# Designing a nanobody against ATP synthase F1 subunit delta

The target was ATP synthase F1 subunit delta from Paracholeplasma, possibly a single domain of it.

Target sequence: MSSLSYQYAEALYALAVEQKQTDAMVSELKQFISQYHGQLESLLNHPKVSTSDKKSLISGLNLNPLMVHFLYVLIDNQRLMEVHAILNSYQTLLDQQHQVLRAKVYSNKPLSKTELEGIKVALQTKLNRTAHLENVIDPTIVGGIKIAYEGNVVDHTINQFIASLSETLKA

Starting nanobody, numbered sequentially rather than by an antibody scheme: QVQLVESGGGLVQAGGSLRLSCAASGFDFSGWARYWYRQAPGKEREWVAAIIPSSGFTEYADSVKGRFTISRDNAKNTVYLQMNSLKPEDTAVYYCYVQAGREYWGQGTQVTVSA

This is the structural model for those sequences.
């Protein structure tokens, strides 16, 4: 059974990926946890302190807005006590995903599932990393694809890519 | 330049009262939780009282509940600690503290309670 803490970590990770802040959120969680002791912890878990007051305590900390909003969600759901477990789960997710390469594949028309899987396999083999592809339609592309990842751009025709894939499979 | 300045400390006999003040300058601290801490010689600094800015909710360490009262005057950018029924165990340096993006501590004011 997946723990509730893991589900919260997955949600934070997904938002952090979207905003390109996955590594920063580890630091933000650690920064909050370093302050989450003594009286701040007591007040944040105090049964007579309103949710609004607890959120005001969070706003007084020097934290990234994404982390602030995440902590508000934990307060609303009475899950702030889970924050240590959430950090552990997030670190596990981050460690696993550091091997994940995110690439955009630009094409004139939508690529088939078979075409996308072929590109994914070739890219993973060439770079020895797990890849996640997003197909982005760009009508200005003629007779090929453009692959962009981590500041690199590679321009291939479909035939050239298929040839590259064939070479990788024979190795 | 942000400063928190405590005042009102002194020597008092057991059973007596003192009122501490903490005035902020260079910074309006009325929007943040404000705290009193104390540190007796040879001991770790310990929390005494807190006031939350939105509702004015107050909370106290068990050792001072019913004897100490934290209050505020936001117009004067000041927080107070009224200390009644003082005991020798209350002898300490008292500090004002605010966390508003970073930690701010006052210089402290000495309170000495004689038997």

All structures and outcomes here were computed, so they describe predicted interface quality that no experiment has tested.

## CDR contacts with the target's helices and loop

The first variant carried p.Gln99Leu in CDR3 and was predicted to destabilize the complex. In the starting design, binder Gln99 had hydrogen-bonded to target Gln35 and rested against target Leu61. Leucine offers a hydrophobic surface but cannot form that bond, so the loss of the amide may have mattered. The variant had no reliable binding pose in which to check this, and the starting sequence remained the best design so far.

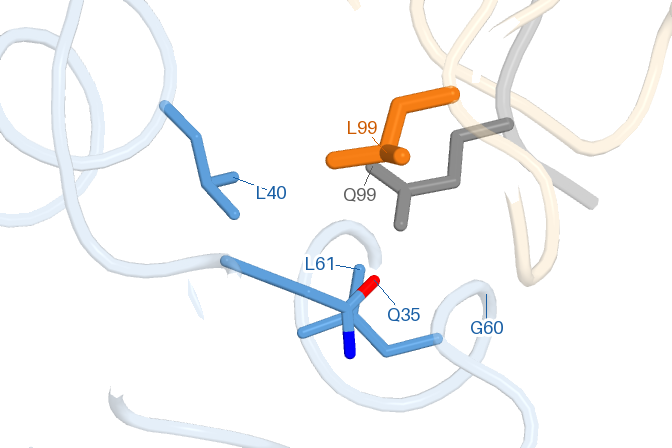
The p.Gln99Leu edit near target Gln35, Leu40, Gly60 and Leu61, with the old side chain in gray, the new one in orange and target residues in blue. Only one of the repeated predictions is pictured each time, with dashes for its possible hydrogen bonds; a bond that most other predictions lack is treated as absent in the text.

Variant 2 combined p.Ala33Pro in CDR1 with p.Ser55Thr in CDR2, a pair predicted to be very harmful. Binder Ala33 had only grazed target Leu57, while binder Ser55 had hydrogen-bonded to target Asp53 through its backbone and side chain. Proline restricts the backbone, and threonine adds a methyl group beside the hydroxyl. With no dependable pose, the effect could not be traced to either edit, and the pair was set aside.

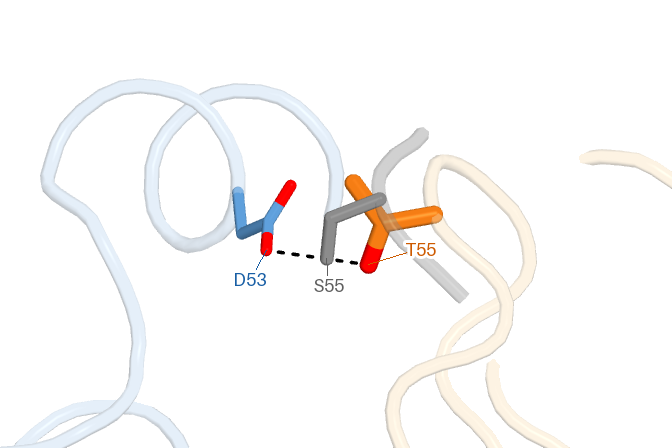
The p.Ser55Thr edit beside target Asp53.

In variant 3, p.Tyr35Asp in CDR1 and p.Phe57Glu in CDR2 were together predicted to destabilize the complex severely. Binder Tyr35 had lain against target Leu43, and binder Phe57 against Lys48 and Val49 in a target loop. No convincing pose emerged. Although glutamate might pair with a lysine, the edits put carboxylates where aromatic rings had covered largely nonpolar surface, which was probably costly. Neither was kept.

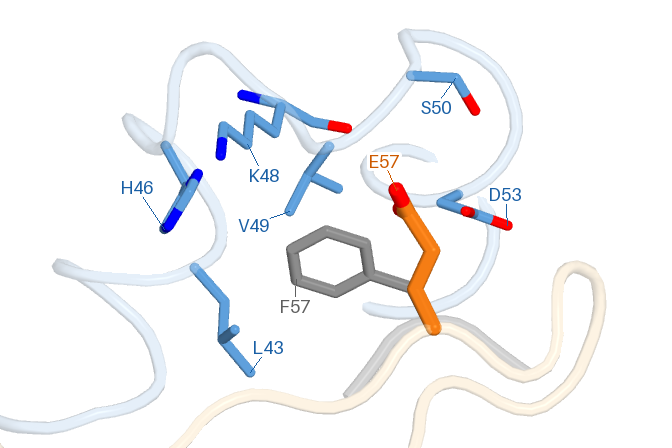
The p.Phe57Glu edit, laid onto the earlier design's pose, with target Leu43, His46, Lys48, Val49 and Asp53.

The single edit p.Tyr35Gly, in variant 4, was predicted to be harmless but no real improvement. The contact with target Leu43 disappeared along with the ring, and the glycine merely brushed target Gln39. Elsewhere, binder Phe57 reached target Leu43, binder Ala50 settled against target Gln39, and binder Tyr37 hydrogen-bonded to the backbone of that glutamine. Binder Ser55 lost its backbone bond to target Asp53. These gains and losses apparently balanced, and the starting design was retained.

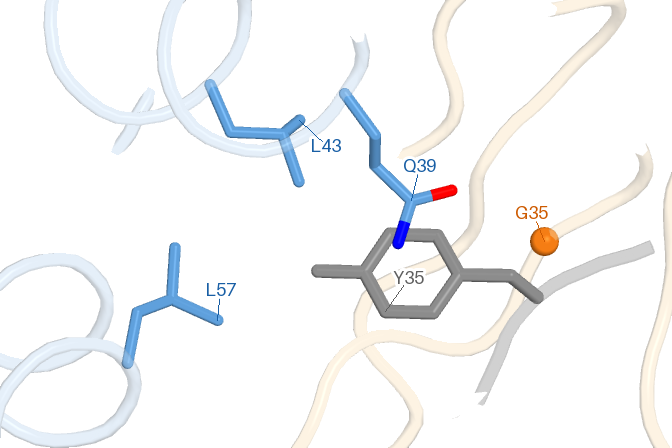
The p.Tyr35Gly edit with target Gln39, Leu43 and Leu57.

## The hydrophobic patch around target Leu57

Variant 5 paired p.Ile52Phe in CDR2 with p.Ala100Asn in CDR3 and was predicted to be strongly destabilizing. Binder Ile52 had nestled against target Val49, Asp53 and Leu57, whereas binder Ala100 had made only glancing contact with target Gly60. A rigid phenyl ring may have fitted poorly in the isoleucine's place, but the asparagine could also have contributed. The variant could not be placed reliably on the target and was dropped.

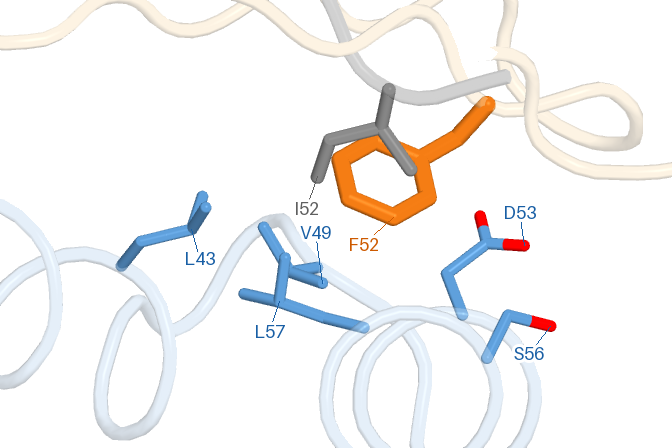
The p.Ile52Phe edit among target Leu43, Val49, Asp53, Ser56 and Leu57.

When p.Ala100Asn was instead combined with p.Ala33Val, in variant 6, the predicted effect was harmful. Both binder alanines had sat at the limit of contact, Ala33 by target Leu57 and Ala100 by target Gly60. Larger side chains might have closed those gaps, yet no trustworthy pose resulted. The light original contacts did not explain the decline, and the edits were discarded.

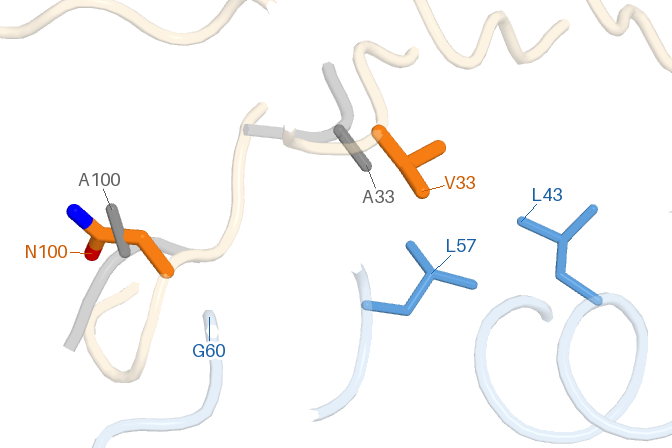
The p.Ala33Val and p.Ala100Asn edits with target Leu43, Leu57 and Gly60.

Variant 7 introduced p.Ile52His and p.Gly101His, which were jointly predicted to do great harm. The first put a polar ring where binder Ile52 had met target Val49 and Leu57. The second added a side chain to CDR3 where binder Gly101 had formed a backbone-to-backbone hydrogen bond with target Gly60. Either could have disturbed a close fit, but the pose was too uncertain to tell, and neither was adopted.

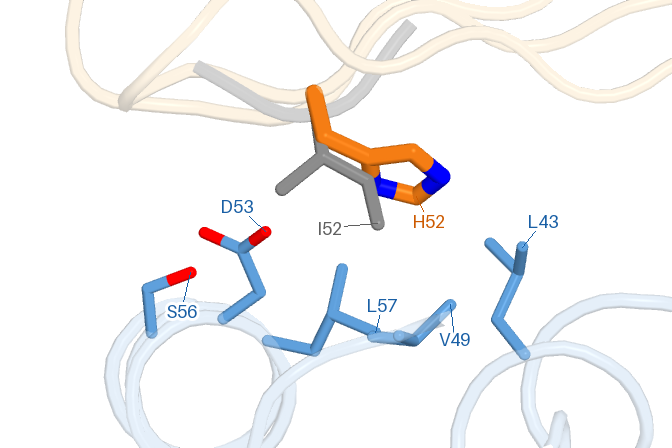
The p.Ile52His edit, laid onto the earlier design's pose, among target Leu43, Val49, Asp53 and Leu57.

In variant 8, p.Ala33Pro and p.Ile52Leu were predicted to stabilize the complex greatly. Binder Pro33 lay against target Ser56 and Leu57, where alanine had hardly reached the surface. Binder Leu52 kept the isoleucine's contacts with target Val49, Asp53 and Leu57 and extended to target Leu43. Leucine has the same volume as isoleucine but branches farther from the backbone, which may have suited this patch.

The surrounding contacts shifted too. Binder Trp32 gained contact with target Ser59, and binder Pro53 with target Ser56. Binder Ser54 exchanged its side-chain hydrogen bond to target Asp53 for one to target Ser52. Binder Tyr35 left target Leu43, and binder Gln99 lost its bond to target Gln35, so that bond was dispensable in this arrangement. The gain belonged to the edits as a pair, and both were carried forward in the new best design so far.

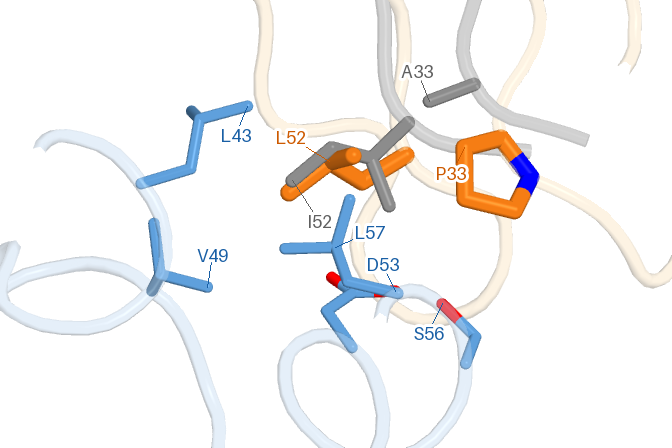
The p.Ile52Leu and p.Ala33Pro edits with target Leu43, Val49, Asp53, Ser56 and Leu57.

On this background, p.Tyr35Ala in variant 9 was predicted to be highly destabilizing. Binder Tyr35 had by then only skimmed target Leu57, yet shortening it left no credible pose. The contacts did not account for this, particularly since glycine had been tolerated in the starting design. The ring may have supported neighboring binder residues in the new arrangement, and it was kept.

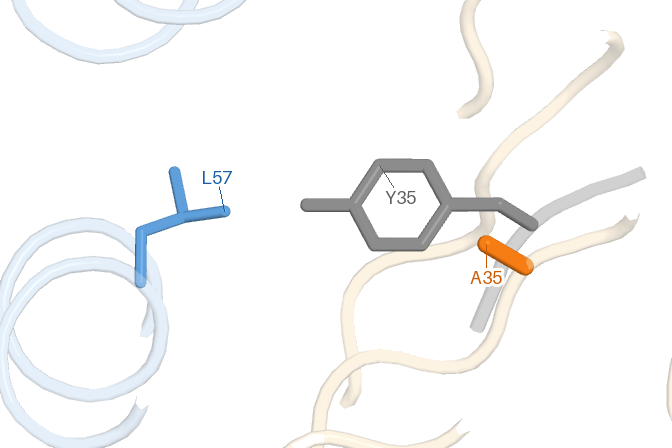
The p.Tyr35Ala edit near target Leu57.

## The surface from target Ser52 to Gly60

Variant 10, p.Ser55Asp, was predicted to be harmful. Binder residue 55 kept its backbone hydrogen bond to target Asp53, but the hydroxyl that had also bonded there gave way to a nearby negative charge. Binder Ser54 also lost its packing against target Ser52. Replacing a hydrogen-bond donor with a group that repels aspartate was the likely cause, and the edit was rejected.

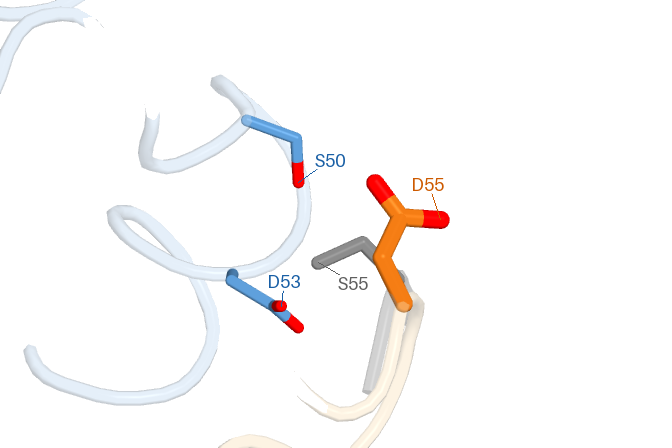
The p.Ser55Asp edit beside target Ser50 and Asp53.

For p.Pro53His in CDR2, variant 11, the prediction was a large destabilization. Binder Pro53 had sat against Ser56 on a target helix. Histidine is bulkier and releases the backbone constraint that proline imposes, so crowding or a change in loop shape could have been responsible. No reliable pose was available to separate these explanations, and the proline stayed.

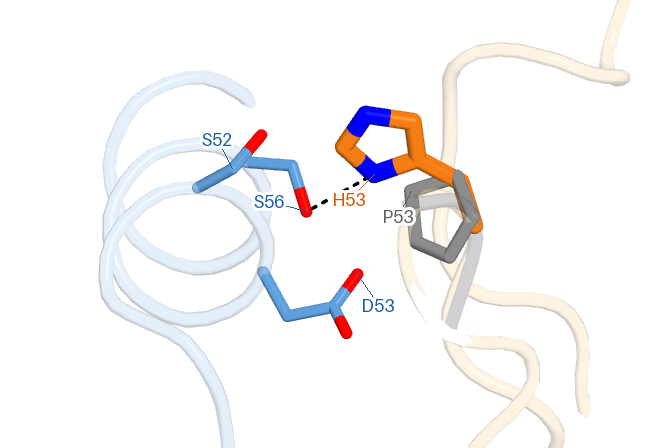
The p.Pro53His edit near target Ser52, Asp53 and Ser56.

Variant 12 replaced two glycines through p.Gly31Ala in CDR1 and p.Gly101Asn in CDR3, and was predicted to destabilize the complex. Binder Ala31 grazed target Ser56, just as glycine had. Binder Asn101, however, lost the backbone bond to target Gly60 and only brushed target Asn62, while binder Ser54 no longer packed against target Ser52. The missing backbone bond offered a plausible explanation, although the edits were not tested separately. Both glycines were retained.

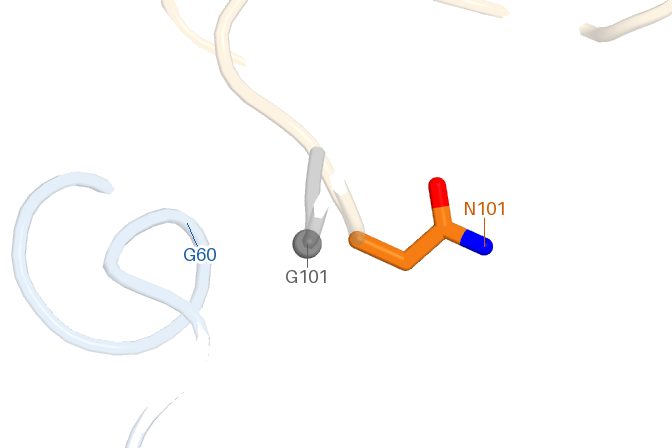
The p.Gly101Asn edit beside target Gly60.

Together, p.Trp32Phe in CDR1 and p.Leu52Ser made variant 13, which was predicted to be severely harmful. Binder Trp32 had covered target Ser59 and Gly60, where the absence of a glycine side chain lets a broad ring approach the helix. Binder Leu52 had occupied the patch formed by target Leu43, Val49 and Leu57. Both replacements were smaller and presumably buried less surface. No dependable pose was found, and the pair was dropped.

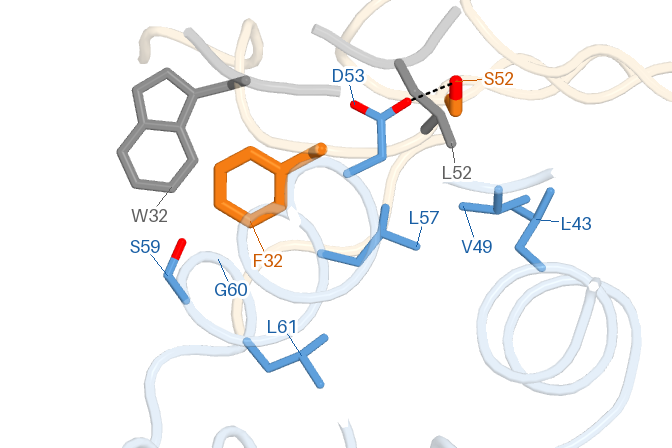
The p.Leu52Ser and p.Trp32Phe edits with target Leu43, Val49, Leu57, Ser59 and Gly60.

Variant 14 tested p.Ser55Thr alone, and the edit was predicted to be helpful. Binder Thr55 preserved the backbone and side-chain hydrogen bonds to target Asp53. The unchanged contacts did not explain the gain, although threonine's branch may have steadied the hydroxyl. This variant became the best design so far.

It differed from variant 2 only in having leucine rather than isoleucine at binder position 52. The same proline and threonine had thus given opposite predicted outcomes depending on that residue, which showed how much its shape mattered in this setting.

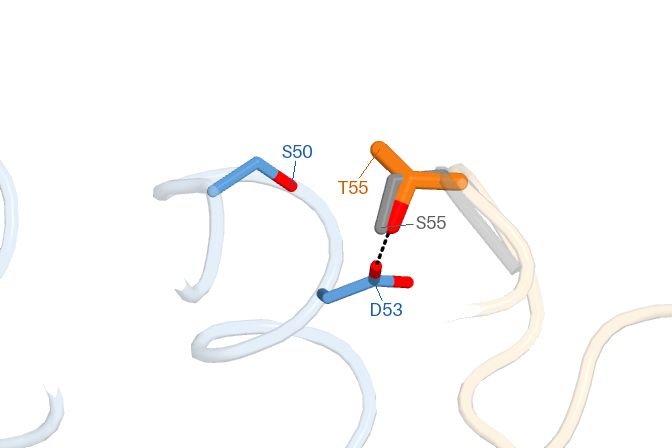
The p.Ser55Thr edit beside target Ser50 and Asp53.

Next, p.Ser54Lys in variant 15 was predicted to be harmless, leaving stability about the same. Binder Lys54 lost the serine's hydrogen bond to target Ser52, but lay against target Ser52 and Asp53 and kept the backbone bond to Asp53. No salt bridge appeared despite the opposite charges. The added packing may have offset the lost bond, and the edit was not carried forward.

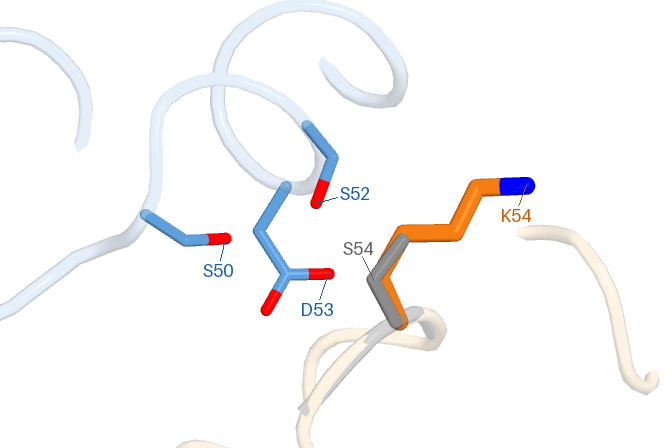
The p.Ser54Lys edit near target Ser50, Ser52 and Asp53.

## Binder position 52 and the surrounding loops

Variant 16 joined p.Gly31Pro with p.Leu52Phe, and the pair was predicted to destabilize the complex sharply. Binder Gly31 had scarcely contacted target Ser56, but proline there could have bent CDR1 beside binder Trp32. Phenylalanine could have crowded the space that binder Leu52 filled between target Leu43, Val49, Asp53 and Leu57. Without a reliable pose both explanations remained open, and neither edit was kept.

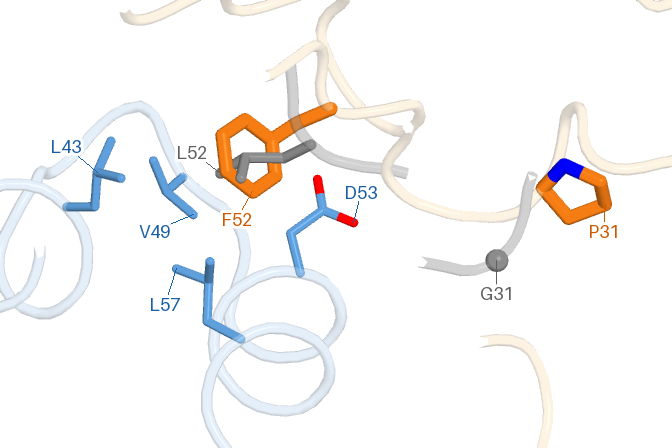
The p.Leu52Phe and p.Gly31Pro edits with target Leu43, Val49, Asp53 and Leu57.

The adjacent edits p.Leu52Trp and p.Pro53Lys, in variant 17, were predicted to be very harmful. They put a large indole at the leucine's hydrophobic site and a flexible, charged chain where binder Pro53 had met target Ser56. No convincing pose remained, and the variant was set aside. Harm had already been predicted for replacing that proline alone, so the tryptophan could not be singled out.

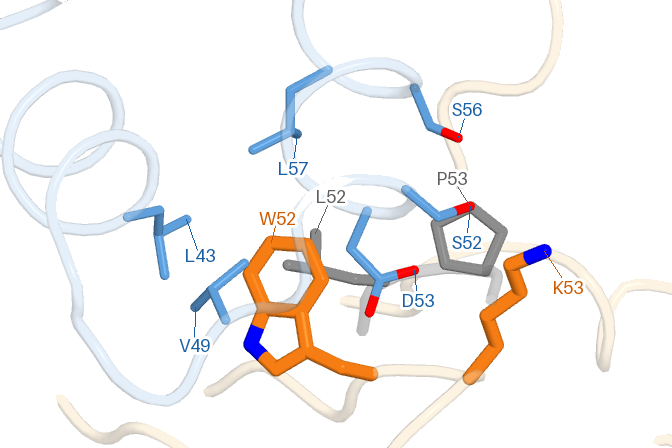
The p.Leu52Trp and p.Pro53Lys edits with target Leu43, Val49, Ser52, Asp53, Ser56 and Leu57.

Variant 18 carried p.Leu52Val and p.Gly101Ser, with a strongly destabilizing predicted effect. Valine is shorter than leucine and branches near the backbone, so it may have fallen short of target Leu43. Serine could have disturbed the backbone bond between binder Gly101 and target Gly60. The pose was too uncertain to confirm either idea, and the edits were rejected.

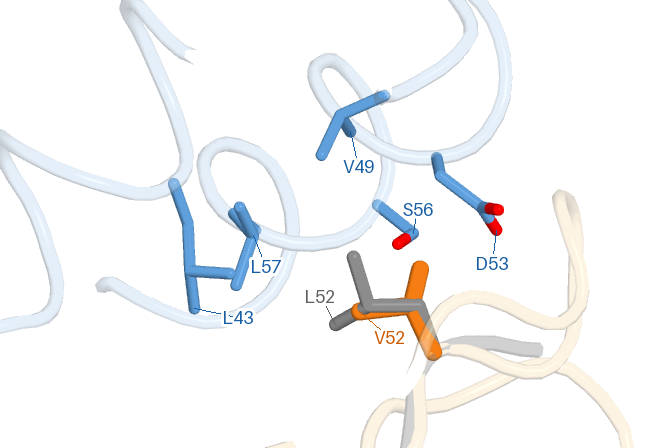
The p.Leu52Val edit, laid onto the earlier design's pose, among target Leu43, Val49, Asp53 and Leu57.

## The whole interface and what the target wants

The best design overall was variant 14, which carried p.Ala33Pro, p.Ile52Leu and p.Ser55Thr. It was predicted to form a far more stable complex than the starting design, although confidence in its modelled interface was only moderate.

Final sequence: QVQLVESGGGLVQAGGSLRLSCAASGFDFSGWPRYWYRQAPGKEREWVAAILPSTGFTEYADSVKGRFTISRDNAKNTVYLQMNSLKPEDTAVYYCYVQAGREYWGQGTQVTVSA

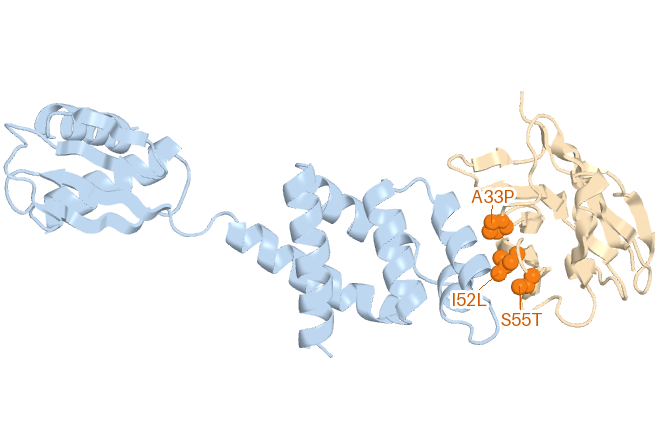
The whole final complex, with the target in pale blue, the binder in pale orange and the side chains that differ from the start as orange spheres.

The predictions favored close nonpolar coverage of target Leu43, Val49 and Leu57. Leucine at binder position 52 supplied it, with binder Pro33 and Pro53 against the helix at target Ser56. Binder Phe57 covered target Leu43 and the loop residues His46, Lys48 and Val49. Aromatic, polar and shorter replacements for residue 52 all fared poorly, though always alongside a second edit.

At target Asp53, the predictions favored a small hydroxyl-bearing residue at binder position 55, with threonine preferred once Pro33 and Leu52 were present. Binder position 54 accepted serine or lysine. Around target Gly60, the favored arrangement retained the broad ring of binder Trp32, the packing of binder Gln99 and the backbone bond of binder Gly101. Framework residues Tyr37 and Trp47 of the binder met target Gln39, but were never varied.

The predictions argued against a negative charge beside target Asp53, histidine in place of binder Pro53, leucine in place of the starting design's Gln99, and alanine in place of Tyr35 once the interface had shifted. More tentatively, because the evidence came from paired edits, they favored keeping carboxylates off the hydrophobic patch and leaving binder position 101 as glycine.